# Editing a minibinder against ribosomal protein eL30

The target was the archaeal large ribosomal subunit protein eL30.

Target sequence: MNINKAIRVAIDTGKVYMGSEETLNALINRKIKLAIVADNCLADKKADLKKFANLNKIHIFEFKGTSMELGAICGRPHVVAMLGIVESGDSDIFELGRRKE

Starting binder: MEKLLEKLLKEFIKKYAEAVKASVEAGQVDDLKAFFQGFLKKQLKDKLNKEVEKKIDDEVKKRQKEFKKMQKEGKLMDFVEKQINS

Computed backbone of the complex, before any changes:
Amino acid sequence: MNINKAIRVAIDTGKVYMGSEETLNALINRKIKLAIVADNCLADKKADLKKFANLNKIHIFEFKGTSMELGAICGRPHVVAMLGIVESGDSDIFELGRRKE
Amino acid sequence: MEKLLEKLLKEFIKKYAEAVKASVEAGQVDDLKAFFQGFLKKQLKDKLNKEVEKKIDDEVKKRQKEFKKMQKEGKLMDFVEKQINS
Repeated sequence: MNINKAIRVAIDTGKVYMGSEETLNALINRKIKLAIVADNCLADKKADLKKFANLNKIHIFEFKGTSMELGAICGRPHVVAMLGIVESGDSDIFELGRRKE
Repeated sequence: MEKLLEKLLKEFIKKYAEAVKASVEAGQVDDLKAFFQGFLKKQLKDKLNKEVEKKIDDEVKKRQKEFKKMQKEGKLMDFVEKQINS
């Protein structure tokens, strides 16, 4: 699958929380089904993500790129360190949760 | 070290001016903190040890608090633009 395309289509046609604060809040409130985290996400934020994702049995996909690159994929001029996927829309983004290696 | 970190903040804002401004407009201050920390670790790669890493972490925490305060007061964009233009 094309991971970058899947992310962009999920942003455009689904329901996604964008940013580490928004994603962590949504995860704690059990609103997301898949989390995506950039390489340069803060260690304490990533630890919180792992903790609550494990408690809620949410898969974490580690995006191979910086928050700048992830922001660009989202079609945004700002940095994005995390995404919280609620609805895939027209994307196959939830395949990332099925293909956790 | 404190004066060097202050200069590196200005360099960060100038180098990534568009991304910094866009992140401020979008309210993505936490994700901007992460990007700044990575920038500092890269700039100080040859000097990294436990003491330098702690000073980087302390600087990032300090600047995050200042940025969030300025954001709440509606002053953060003005501050960022002054750094870009200085």

Nothing here was measured experimentally; all structures and binding effects are computational predictions.

## Binder helices 2 and 3 and nearby loops

The A26Y candidate's engagement with the target was predicted to remain steady. The starting binder had no reliable placement on eL30, whereas the new Tyr26, in helix 2, lay against target Pro77 and His78. Aromatic rings often pair well with such residues, but this contact brought no evident benefit, and the starting design remained the current lead.

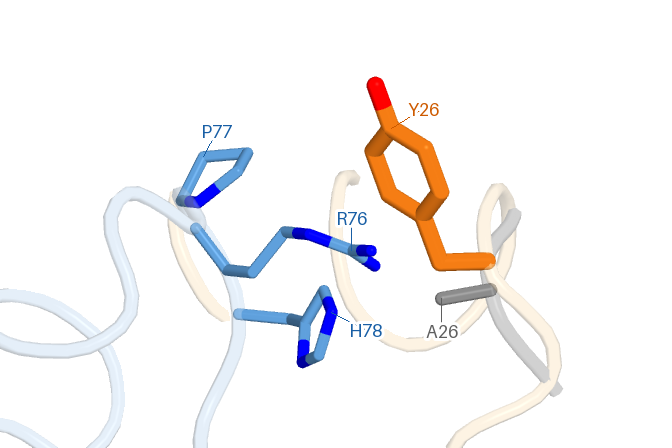
A26Y near target Arg76, Pro77 and His78, with the old side chain gray, the new one orange and target residues blue. These views use one predicted model apiece and draw its polar contacts as dashes; the text goes by what most predictions agree on, which may be fewer bonds.

With D31Q and L32K in helix 3, the modelled binder engaged the target less strongly than the current lead did. The pair removed a negative charge and replaced a hydrophobic side chain with a positive one. Neither design docked convincingly, so contacts could not explain the decline.

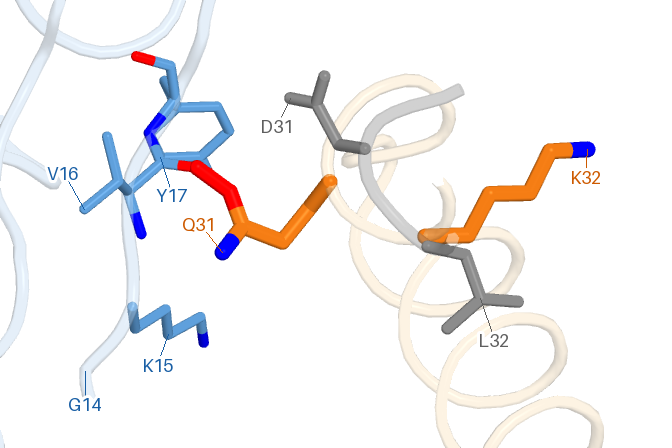
D31Q and L32K, with the old binder laid onto the new pose beside target Gly14, Lys15, Val16 and Tyr17.

The Q28D candidate was no different from the current lead in predicted binding. It put a shorter, acidic side chain in the loop between helices 2 and 3, left the binder's placement uncertain, and was not kept.

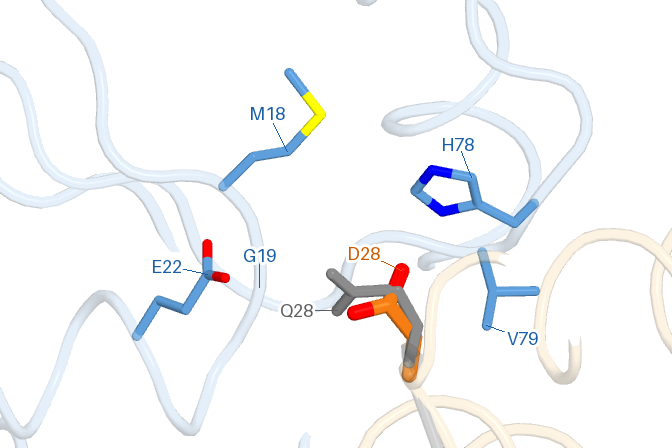
Q28D near target Met18, Gly19, Glu22, His78 and Val79.

With S23N, predicted engagement faded. A small hydroxyl group in helix 2 gave way to a larger amide, but there was no dependable complex before or after to show why that mattered.

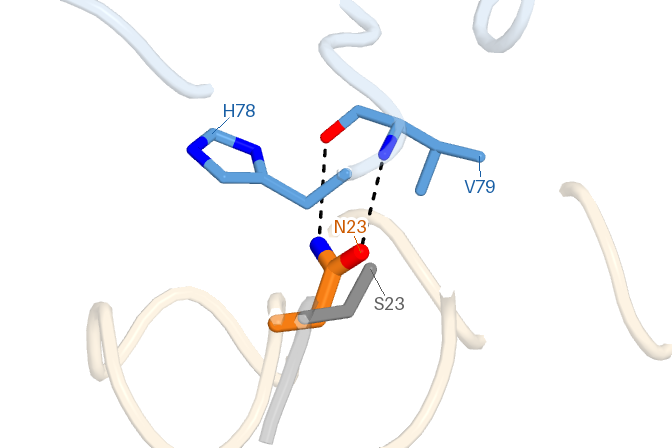
S23N beside target His78 and Val79.

The candidate carrying Y16H and D31N was computed to engage less strongly than the current lead. It shrank an aromatic loop residue and neutralized the binder's Asp31. Docking remained unresolved, and neither edit could be blamed alone.

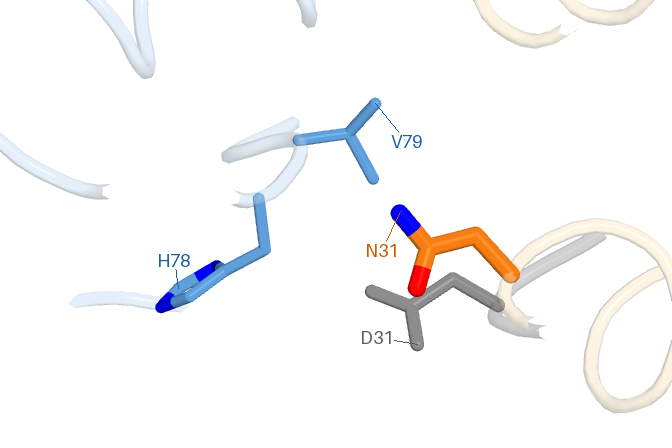
D31N, with the old binder laid onto the new pose near target His78 and Val79.

D30Y with D31F gave a weaker predicted binder than the current lead. Neighboring carboxylates in helix 3 became bulky aromatic rings, yet the extra hydrophobic surface produced no well-defined interface to interpret.

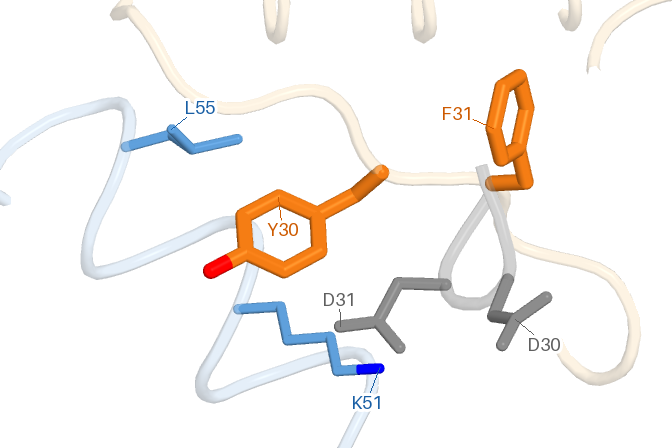
D30Y and D31F, with the old binder laid onto the new pose near target Lys51 and Leu55.

With Q28S and K33I, predicted engagement intensified. The previously unplaced binder settled onto the target, with Ile33 in helix 3 resting on target Leu42 and Ser28 in the loop just grazing target Glu21, His78 and Val79. Exchanging a charged lysine for a hydrophobic partner to leucine plausibly helped, although neither edit was tried alone. Both were carried forward in the new current lead.

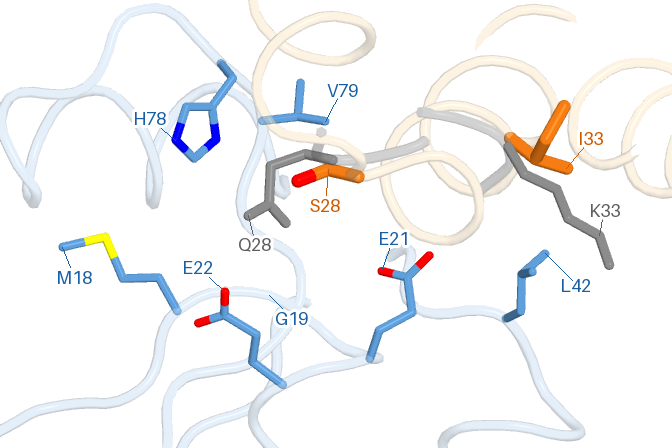
Q28S and K33I with target residues including Glu21, Leu42, His78 and Val79.

## Around target Ser20, Met68 and Val79

The D31S candidate was predicted to engage far less strongly than the current lead. The binder's Asp31 had nestled against target Gly19, Val79, Val80 and Ala81, hydrogen bonding to the Ser20 side chain and the backbone of Ser20 and Ala81. With serine, the binder lost its defined placement. A short, neutral hydroxyl probably could not replace a carboxylate accepting hydrogen bonds from different directions.

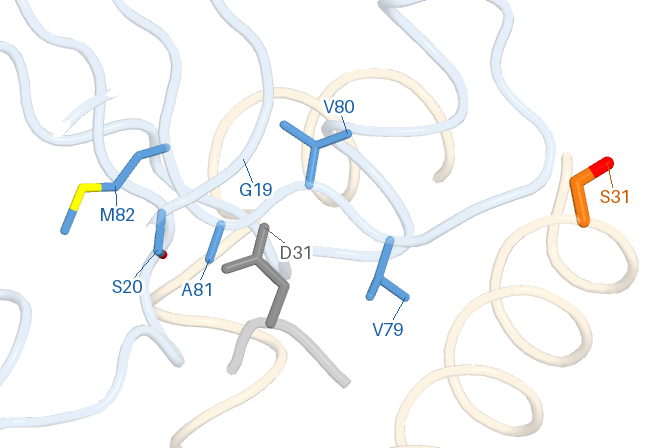
D31S laid onto the earlier design's pose, with target residues including Ser20, Val79 and Ala81.

The A22V candidate was a weaker binder than the current lead in the predictions. Ala22 in helix 2 had fitted against target Pro77 and His78, and with valine the docking became uncertain. The branched side chain may have crowded this close contact or suited the helix less well.

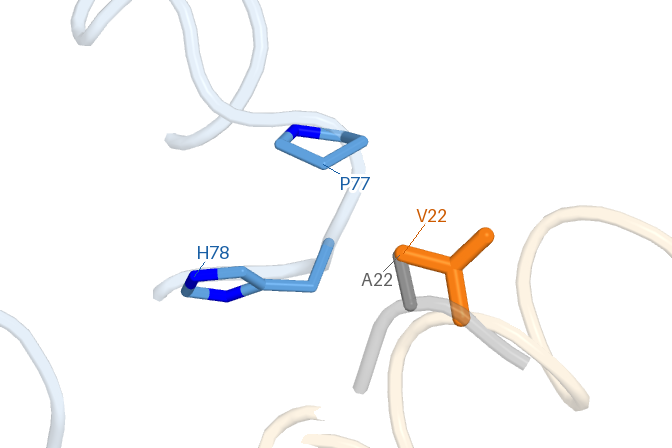
A22V beside target Pro77 and His78.

With Y16H and L32F together, computed engagement faded. The binder's Tyr16 had leaned on target Met68, while its Leu32 only skimmed target Val79; afterward, no reliable complex emerged. Histidine may be a poorer partner for methionine, consistent with both candidates that carried Y16H, but that edit was never isolated.

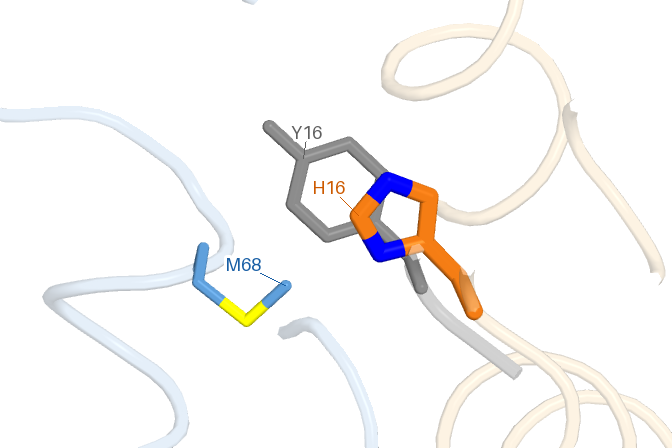
Y16H beside target Met68.

The candidate with D30W and D31Q engaged the modelled target far less strongly than the current lead did, and could no longer be placed reliably. The binder's Asp30 had formed a salt bridge with target Lys45, despite lying against the similarly charged Glu21. Tryptophan could not supply that bridge, and the longer, neutral glutamine probably disrupted the hydrogen bonds to target Ser20 and Ala81. Their separate costs remained unknown.

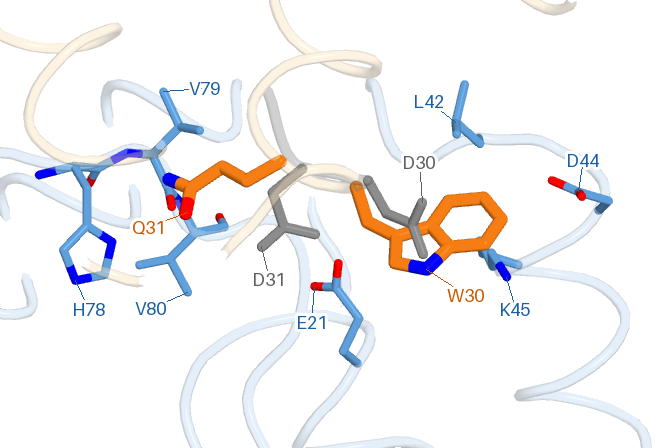
D30W and D31Q laid onto the earlier design's pose, with target residues including Glu21, Lys45 and Val79.

L32F alone made a weaker predicted binder than the current lead. Phenylalanine brushed target Val79 as lightly as leucine had, while the binder's Ser23 lost its hydrogen bond to the Val79 backbone. The larger ring may have shifted the neighboring helix without adding useful packing of its own.

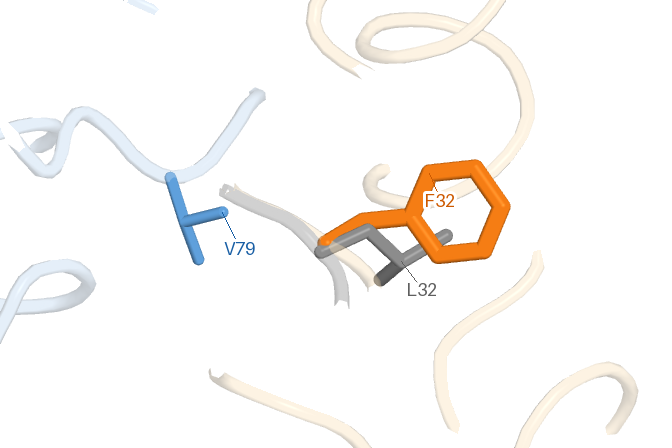
L32F beside target Val79.

## Around target Asn40, Ser67 and their neighbors

With F35E and Q64R, predicted engagement intensified greatly. Phe35 in helix 3 had lain against target Met68 and Val79. Glu35 kept the Met68 contact and added hydrogen bonds to the target's Asn40 and Ser67 side chains and the backbone of Ser67 and Met68. Exposed backbone amides at the start of a helix often welcome a carboxylate, which may explain its fit here. In helix 4, Gln64 had scarcely reached target Leu42 and Lys45, whereas Arg64 pressed against Leu42 and formed a salt bridge with target Asp44, though close to the positive Lys45.

Other contacts shifted too. The binder's Asp30 traded packing against target Glu21 for Leu42, and its Ala34 met target Asn40. Its Asp31 gained a hydrogen bond from its own backbone to target Ser67 but left Gly19, and its Ala19 eased away from target Met68. Both edits entered the current lead, with the credit undivided.

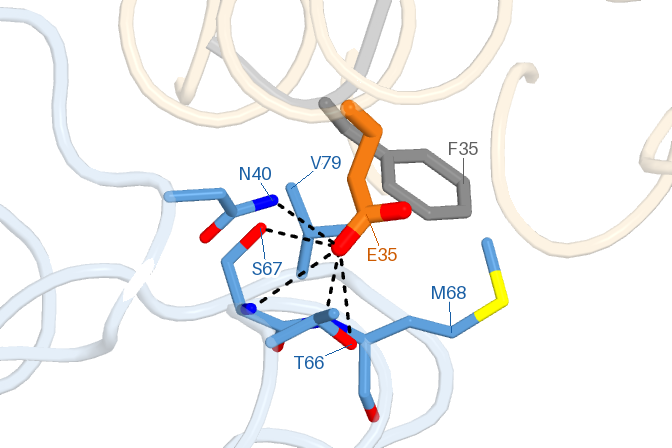
F35E among target Asn40, Thr66, Ser67, Met68 and Val79.

The candidate combining S23V and D31W was computed to engage far less strongly than the current lead, and its docking became uncertain. Valine lacked the hydroxyl with which the binder's Ser23 had bonded to the backbone of target Val79. Tryptophan probably could neither fit the site occupied by the binder's Asp31 nor reproduce its hydrogen bonds. Either edit could have contributed.

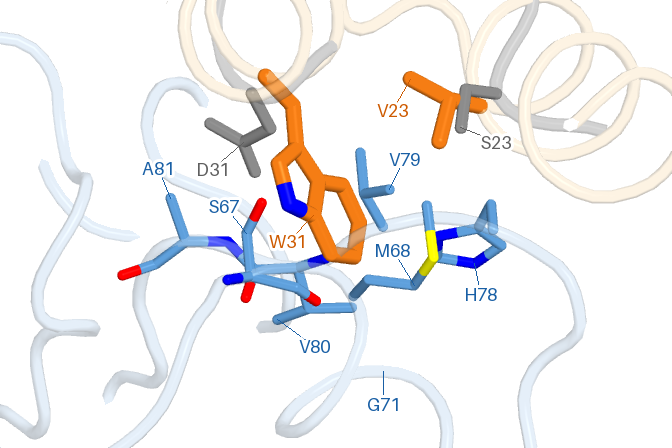
S23V and D31W laid onto the earlier design's pose, with target residues including Ser67, Val79 and Ala81.

The G38H candidate was a stronger predicted binder than the current lead. Gly38 in helix 3 had made no consistent contact, while histidine reached target Asn40 and Thr66. Its polar ring probably covered unused surface beside these polar residues, and replacing a flexible glycine may also have steadied the helix. The edit was carried forward.

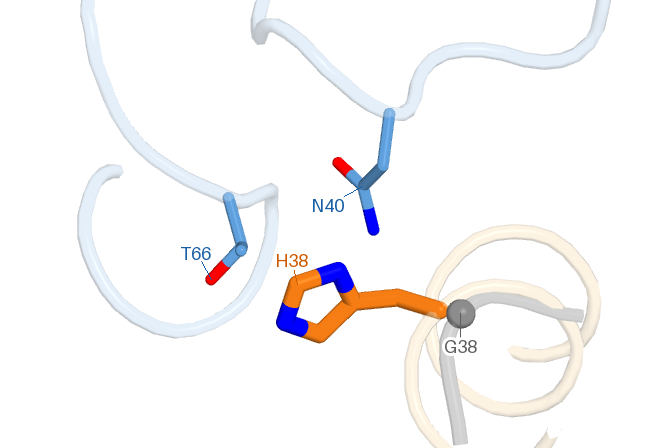
G38H beside target Asn40 and Thr66.

With L4E and A19P, predicted engagement remained steady. Position 4 in helix 1 had no lasting target contact with either side chain. Ala19 in helix 2 had only brushed target Met68, Pro77 and His78, whereas Pro19 sat against Met68. Proline's tendency to strain helices might have offset that packing, but the contacts did not settle this. Neither edit was kept.

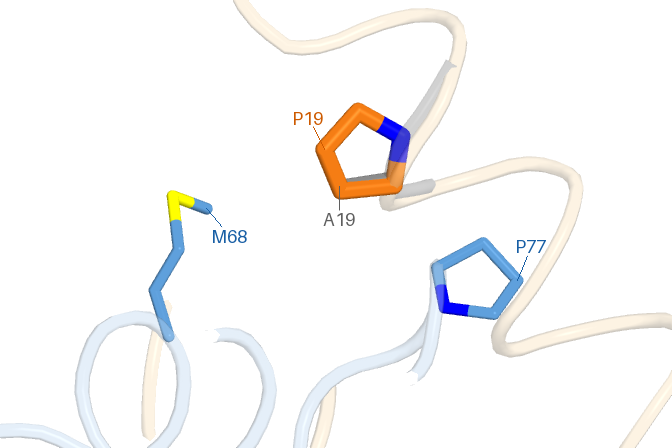
A19P near target Met68 and Pro77.

## The whole interface

The best design carried Q28S, K33I, F35E, G38H and Q64R. It had a confidently modelled interface and was predicted to bind far better than the starting design.

Final binder: MEKLLEKLLKEFIKKYAEAVKASVEAGSVDDLIAEFQHFLKKQLKDKLNKEVEKKIDDEVKKRRKEFKKMQKEGKLMDFVEKQINS

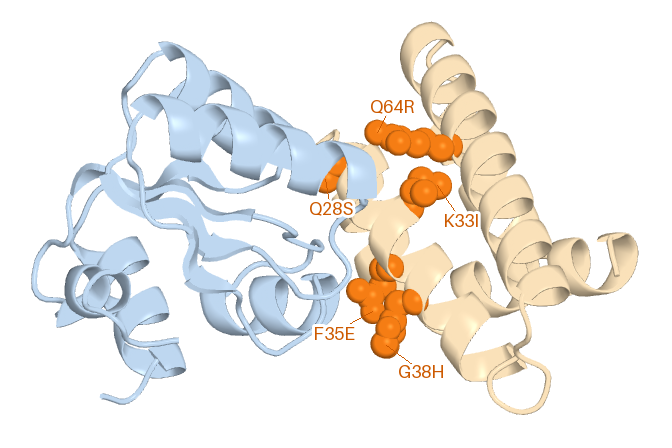
The whole final complex, with the target pale blue, the binder pale orange and side chains that differ from the start as orange spheres.

The predictions favored a binder whose helix 3 offers carboxylates to the target's backbone and small polar side chains: Asp31 for target Ser20 and Ala81, and Glu35 for target Asn40, Ser67 and Met68. Around these, they favored nonpolar Ile33 and Ala34 against target Leu42, and a histidine at 38 reaching target Asn40 and Thr66. Complementary charges paired binder Asp30 with target Lys45, and binder Arg64 with target Asp44.

On helix 2, the favored side chains were small: Ala22 against target Pro77 and His78, and Ser23 bonding to the target's Val79 backbone. Binder Ala26 met target His78, and Tyr16 lent an aromatic face to target Met68. The predictions argued against extra bulk at binder positions 22, 23 and 32, and above all against replacing Asp31: every candidate that did so fared worse, including the one that changed nothing else.